The target is a carrier domain-containing protein from Acidobacteriaceae.

Target sequence: MQIAINSTADIEALLIKLIKEGNPETPAEVVESKTVPFKDIKGFDSLSALEILTELEEETGIHVEDDIFYVDVKPKKFRSIQETASAIWATLQKGGKQHA

Starting nanobody, numbered sequentially along the chain: QVQLVESGGGLVQAGGSLRLSCAASGFTSPRYRLAWYRQAPGKEREWVAAIFSSGGNERYADSVKGRFTISRDNAKNTVYLQMNSLKPEDTAVYYCNVRIASEDPGFDSYWGQGTQVTVSA

The two are predicted to dock like this:
Amino acid sequence: MQIAINSTADIEALLIKLIKEGNPETPAEVVESKTVPFKDIKGFDSLSALEILTELEEETGIHVEDDIFYVDVKPKKFRSIQETASAIWATLQKGGKQHA
Amino acid sequence: QVQLVESGGGLVQAGGSLRLSCAASGFTSPRYRLAWYRQAPGKEREWVAAIFSSGGNERYADSVKGRFTISRDNAKNTVYLQMNSLKPEDTAVYYCNVRIASEDPGFDSYWGQGTQVTVSA
Repeated sequence: MQIAINSTADIEALLIKLIKEGNPETPAEVVESKTVPFKDIKGFDSLSALEILTELEEETGIHVEDDIFYVDVKPKKFRSIQETASAIWATLQKGGKQHA
Repeated sequence: QVQLVESGGGLVQAGGSLRLSCAASGFTSPRYRLAWYRQAPGKEREWVAAIFSSGGNERYADSVKGRFTISRDNAKNTVYLQMNSLKPEDTAVYYCNVRIASEDPGFDSYWGQGTQVTVSA
């Protein structure tokens, strides 16, 4: 079963759900649009990001790498959930359709 | 120093099987992901399968589901790719990759040199 993604908002909602599920020690209200996972979620690391993206791919067919969670500049600029969703959506607009 | 050494590649007839191995060493983090990627001539490198150090989260690209199995031997820090029902389109150089947990991502990925798999009709 694949969840259809039709907007940035769809991706954002799914990311919030998956991050909450993957970080049950974090109070649910901490995980929202403006949350920056690498900064705001204790213990969130590159594997946490990969696990979230693995679940995203399972549910939607969308494949992105974990560098979607930051802008590779110096110093590294970590994205909020909303910014991450926008970056994923932008990737879909350039690269084609979500997988079945 | 992180090192990944692949082995087990070779020439096999369509319908045959091969087992690839990747010996991983030089890191101490308990949190990592091991993966297999492959690259055929003239094509982009593509992900094939992955397994997390926590276990139980084996994942496969659609093109190999039901035919390939990823597994690991915790005692040896070795990951395997059992490839069954091989097809000519599986012909590629297969690469082992490790991602090591980091709160400062960007330099947490390491690659082996690859092992050639050739599937003849």

All structures and binding effects here are computed rather than measured.

## Design 1: positions 99 and 101

Two replacements come together in the binder's CDR3 loop: R to D at position 99 and A to V at position 101. R99 touches target L50 and forms a salt bridge with D66, while A101 rests against target L47.

In a word, the prediction is better. D99 keeps L50 without the bridge, and V101 reaches both S46 and L47. The pose shifts, letting binder R33 hydrogen-bond to target T54. Valine's extra bulk may help, but neither replacement can take sole credit. Both carry forward.

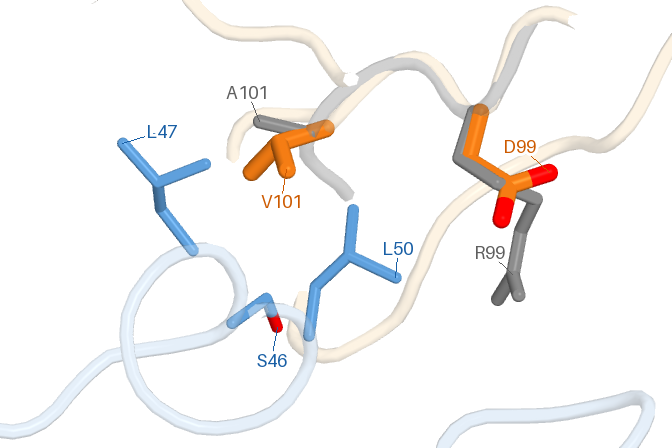
R to D at position 99 and A to V at position 101 near target S46, L47 and L50, with old side chains gray (overlaid on the new pose), new ones orange and target residues blue. These views use one predicted model apiece and draw its polar contacts as dashes; only those that persist from model to model count as bonds in the text.

## Design 2: position 52

F to Y at position 52 adds a hydroxyl to a CDR2 ring lying against the target's helical residues L47, L50, E51 and T54.

The computed verdict: strongly destabilizing for binding. Tyrosine gains a hydrogen bond to T54 but loses L50, which suggests that the polar bond is poor compensation for hydrophobic contact.

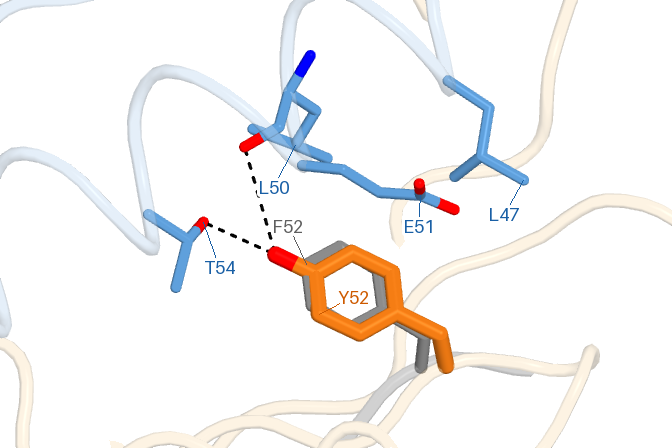
F to Y at position 52, with target L47, L50, E51 and T54.

## Design 3: position 52

F to T at position 52 puts a small, branched side chain in place of that same ring.

This variant is predicted to bind far less tightly than the best design so far. No reliable binding pose emerges, perhaps because threonine is too short to cover the two target leucines.

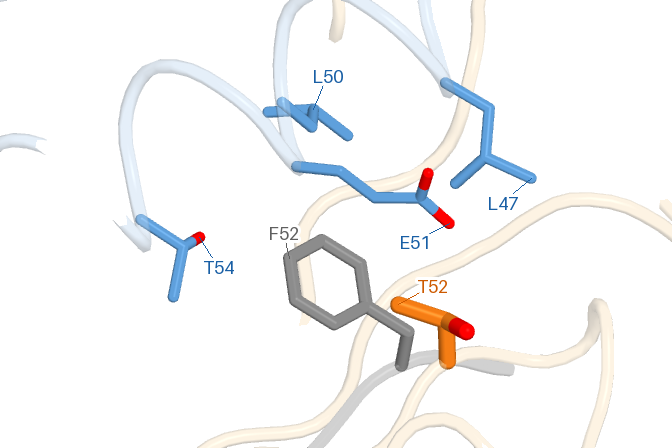
F to T at position 52, with target L47, L50, E51 and T54.

## Design 4: position 52

F to H at position 52 offers that patch a smaller, more polar ring.

Relative to the best design so far, the modelled interaction is weaker. Histidine retains only target T54, so aromatic character alone seems insufficient beside the leucines. F52 stays.

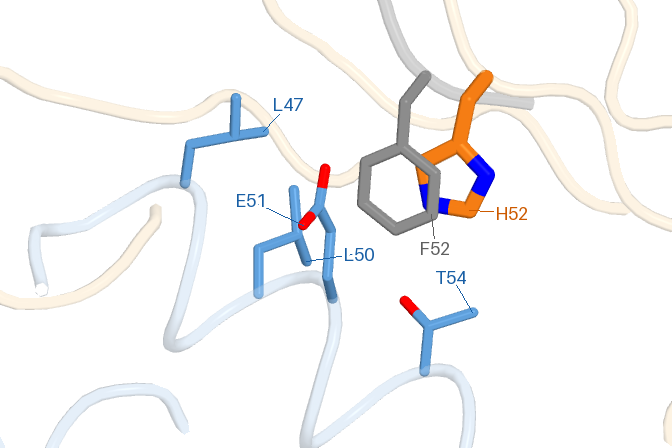
F to H at position 52, with target L47, L50, E51 and T54.

## Design 5: position 33

R to N at position 33 shortens a CDR1 side chain that touches target L50 and T54 and hydrogen-bonds to the latter.

Summed up, the prediction is much worse. The binder has no convincing placement. Asparagine can form hydrogen bonds, but probably lacks the reach to serve both residues.

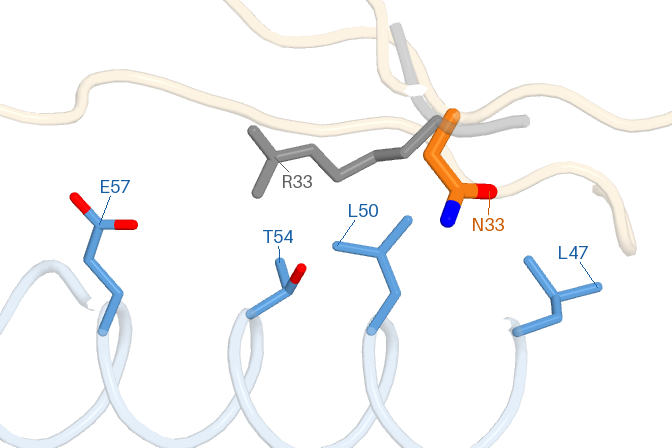
R to N at position 33, overlaid on the earlier pose near target L47, L50, T54 and E57.

## Design 6: position 59

R to K at position 59 alters a CDR2 residue that forms salt bridges with target E55 and E58.

The predicted verdict: roughly neutral for binding. Lysine touches both glutamates and target T54, though it bridges only to E55. One long, positive side chain apparently stands in for another. Design 1 remains the best design so far.

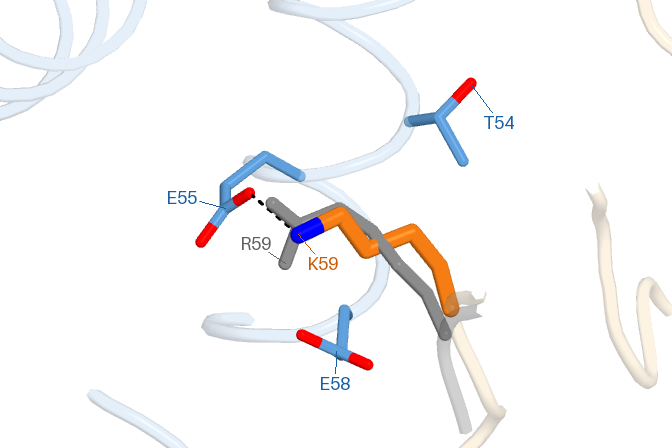
R to K at position 59, with target T54, E55 and E58.

## Design 7: positions 32 and 107

Y to L at position 32 accompanies F to T at position 107. Binder Y32 only grazes target L47, whereas F107, in CDR3, contacts target L50, L53, E65, D66 and D67.

The pair is expected to bind far less tightly, and yields no dependable pose. Losing the broad contact of F107 is a plausible cause, though the two effects cannot be separated.

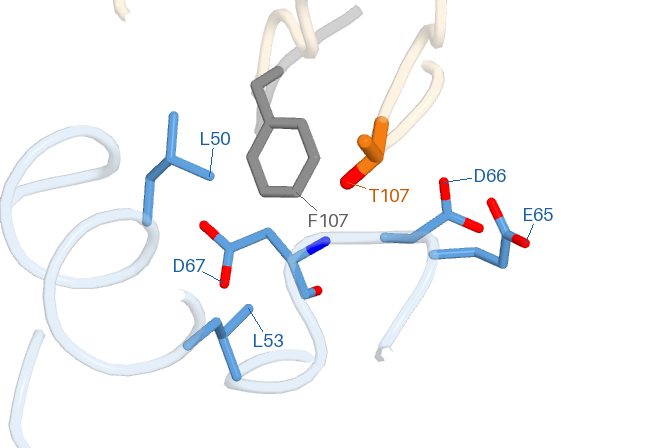
F to T at position 107, overlaid on the earlier pose near target L50, L53, E65, D66 and D67.

## Design 8: positions 33 and 59

R to F at position 33 and R to E at position 59 change the arginines facing target L50 and T54, and target E55 and E58, respectively.

Together they make the predicted interaction far weaker, leaving the pose uncertain. Phenylalanine cannot supply the hydrogen bond, and glutamate may be repelled by its acidic neighbours. Either could be responsible.

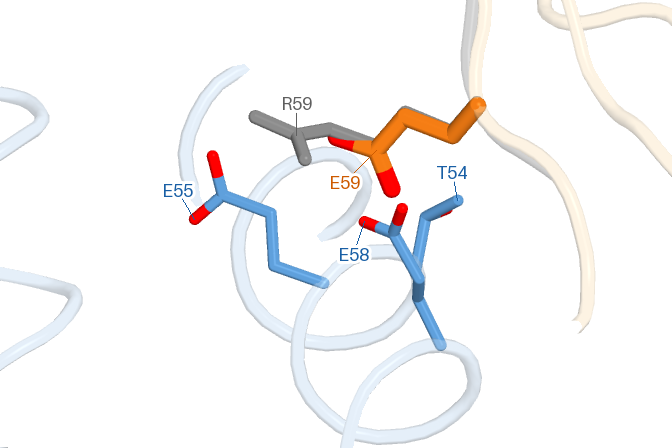
R to E at position 59, overlaid on the earlier pose near target T54, E55 and E58.

## Design 9: position 31

R to F at position 31 replaces a CDR1 arginine that pairs with target D45 and leans on L47.

In short, the computed result is much worse. No trustworthy pose is found. A ring might suit the leucine, but cannot form the salt bridge, which likely matters here.

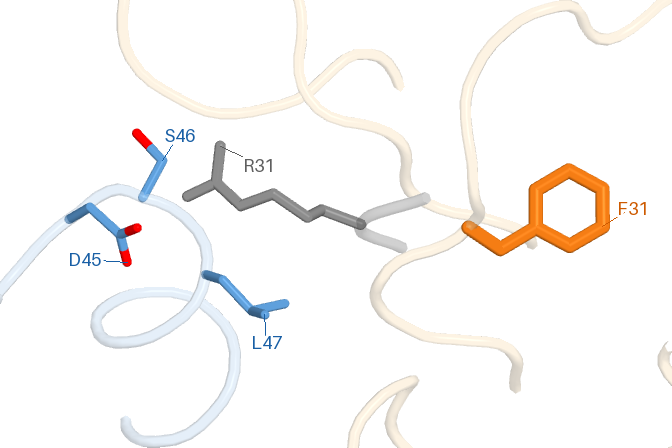
R to F at position 31, overlaid on the earlier pose near target D45, S46 and L47.

## Design 10: positions 59 and 105

R to K at position 59, opposite target E55 and E58, now joins P to W at position 105. This CDR3 proline nestles among target F38, Y70, K76 and F78, with a backbone hydrogen bond to Y70.

The modelled verdict: destabilizing for binding. K59 keeps a bridge to E55, while W105 gains target D45 and loses Y70. Since lysine alone is about neutral, tryptophan is the likelier cause, perhaps because it is too bulky for the proline's niche.

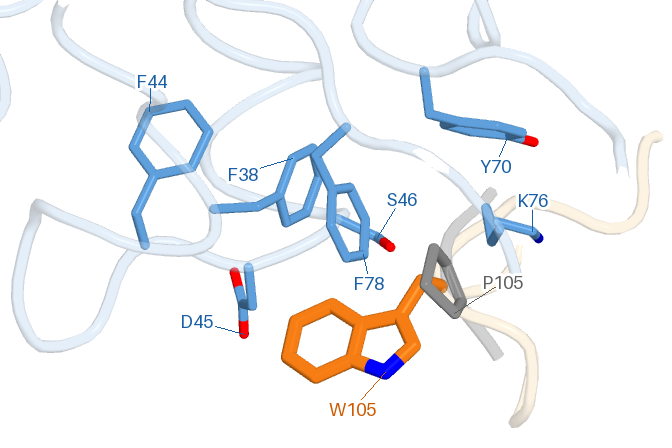
P to W at position 105, with target residues including F38, D45, Y70, K76 and F78.

## Design 11: position 59

R to F at position 59 puts an uncharged ring where arginine bridges to target E55 and E58.

Taken alone, this replacement is predicted to tighten binding. The ring lies along target E51, T54, E55 and E58, plausibly against the carbon portions of their side chains. Binder N57 gains a hydrogen bond to E51, and the binder's Y60 backbone gains one to E58, although binder Y37 loses its bonds to target E57 and H63. Surface fit seems to outweigh charge pairing here, and F59 carries forward.

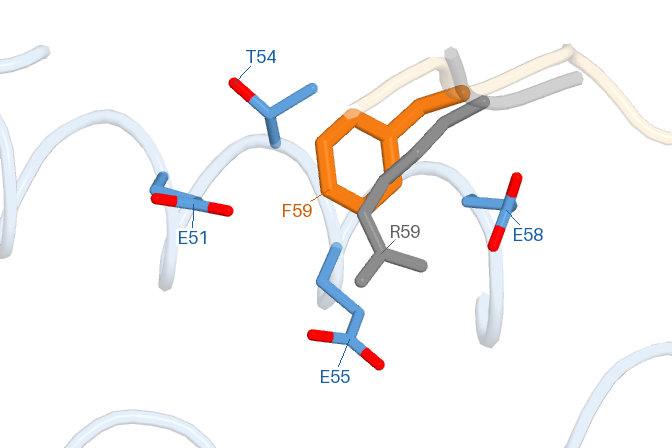
R to F at position 59, with target E51, T54, E55 and E58.

## Design 12: positions 59 and 99

F to P at position 59 replaces that new ring, and D to G at position 99 removes a side chain touching target L50.

Relative to the best design so far, the computed interaction is far weaker. Proline keeps only target T54 and E58, glycine makes no consistent contact, and binder N57 lets go of target E51. Reduced coverage at either site could contribute.

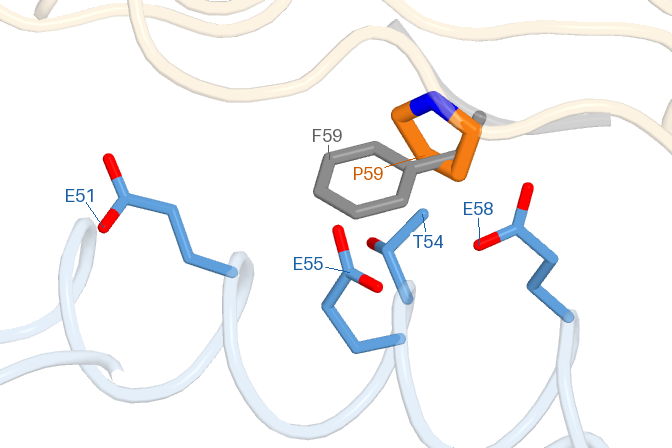
F to P at position 59, with target E51, T54, E55 and E58.

## Design 13: position 52

F to Y at position 52 returns, now alongside binder F59. The original ring still contacts target L47, L50, E51 and T54.

The prediction in brief: much worse. This time there is no credible pose, suggesting that the hydroxyl is unwelcome in either background.

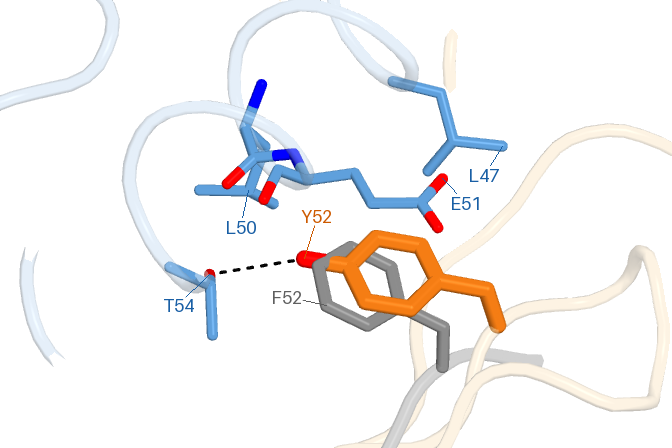
F to Y at position 52, with target L47, L50, E51 and T54.

## Design 14: positions 57 and 99

N to L at position 57 comes with D to G at position 99. Binder N57 hydrogen-bonds to target E51, and D99 touches target L50.

The predicted verdict: strongly destabilizing for binding. Leucine merely brushes E51, glycine has no steady partner, and binder F59 also loses E51. The missing hydrogen bond may matter, but so may the glycine shared with design 12.

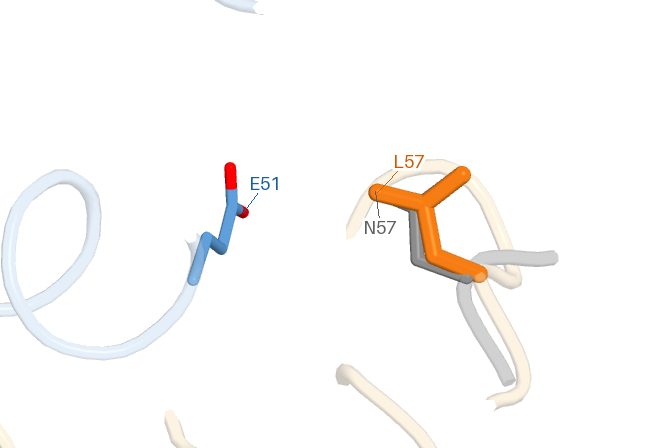
N to L at position 57, with target E51.

## Design 15: position 52

F to S at position 52 exchanges the ring over target L47, L50, E51 and T54 for a small polar group.

This variant is expected to bind far less tightly. Its pose is unresolved, as with threonine, probably because serine leaves the leucines uncovered.

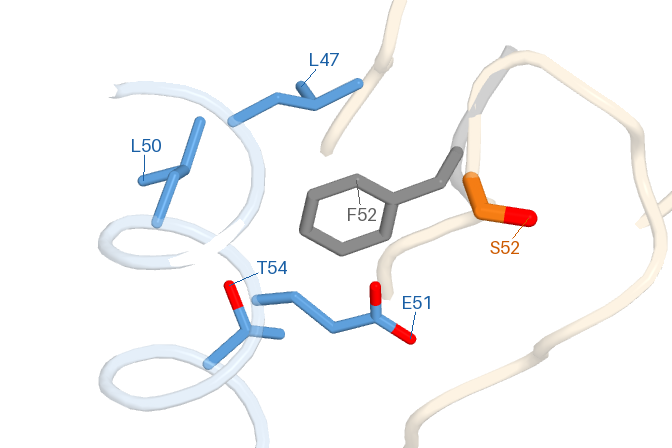
F to S at position 52, overlaid on the earlier pose near target L47, L50, E51 and T54.

## Design 16: position 33

R to H at position 33 replaces the arginine that touches target L50 and hydrogen-bonds to T54.

This makes the modelled interaction far weaker, with no reliable pose. Like asparagine and phenylalanine, histidine presumably lacks arginine's combination of reach, charge and hydrogen bonding.

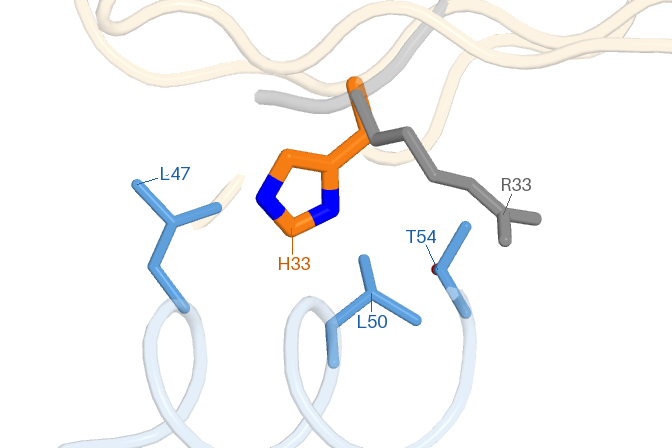
R to H at position 33, overlaid on the earlier pose near target L47, L50 and T54.

## Design 17: position 99

D to V at position 99 swaps the acid touching target L50 for a similarly sized hydrophobic residue.

In a word, the computed outcome is better. Valine keeps L50, while binder F107 leaves it and gains target D67 and Y70. A nonpolar group probably suits the leucine better, and dropping a negative charge may help near target D66. V99 is kept.

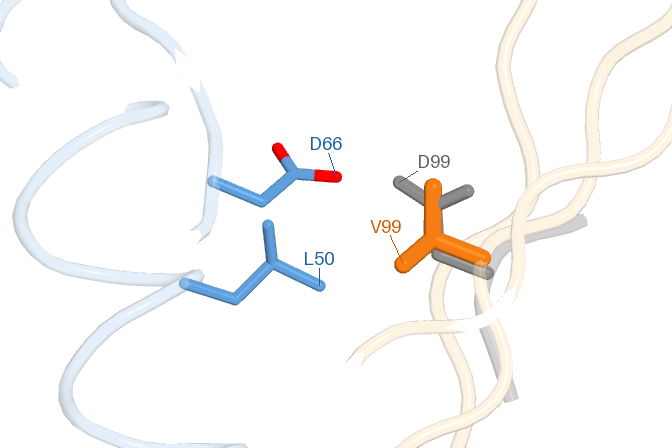
D to V at position 99, with target L50 and D66.

## What this target wants

Design 17 is the best overall, with far better predicted binding than the start. It carries R to F at position 59, R to V at position 99 and A to V at position 101.

Final sequence: QVQLVESGGGLVQAGGSLRLSCAASGFTSPRYRLAWYRQAPGKEREWVAAIFSSGGNEFYADSVKGRFTISRDNAKNTVYLQMNSLKPEDTAVYYCNVVIVSEDPGFDSYWGQGTQVTVSA

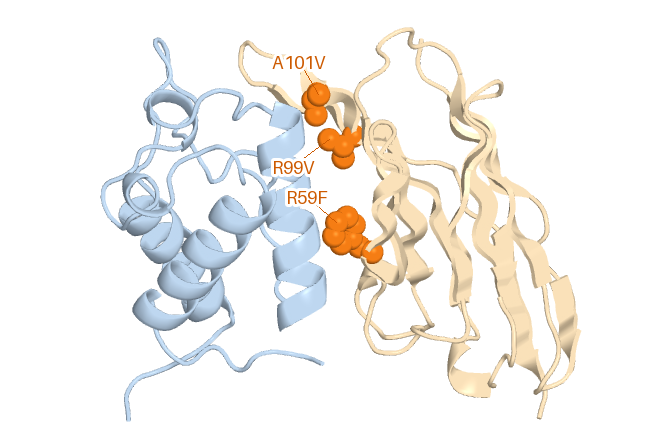
The final complex, with the target pale blue, the binder pale orange and side chains that differ from the start as orange spheres.

Although this target surface is acidic, the predictions favor hydrophobic coverage of its L47 and L50, supplied by binder F52, V99 and V101 (the last never tested alone). They also prefer phenylalanine to a positive charge at binder position 59, along the target's glutamate-rich helix. Arginine is favored where it has a specific partner and a leucine to lie against: binder R31 with target D45, and binder R33 with target T54.

Less directly, paired replacements support keeping the binder's compact P105, aromatic F107 and hydrogen-bonding N57, and avoiding glycine at 99 and proline or glutamate at 59. The clearest predicted losses come from replacing either CDR1 arginine or putting a smaller or more polar side chain at position 52.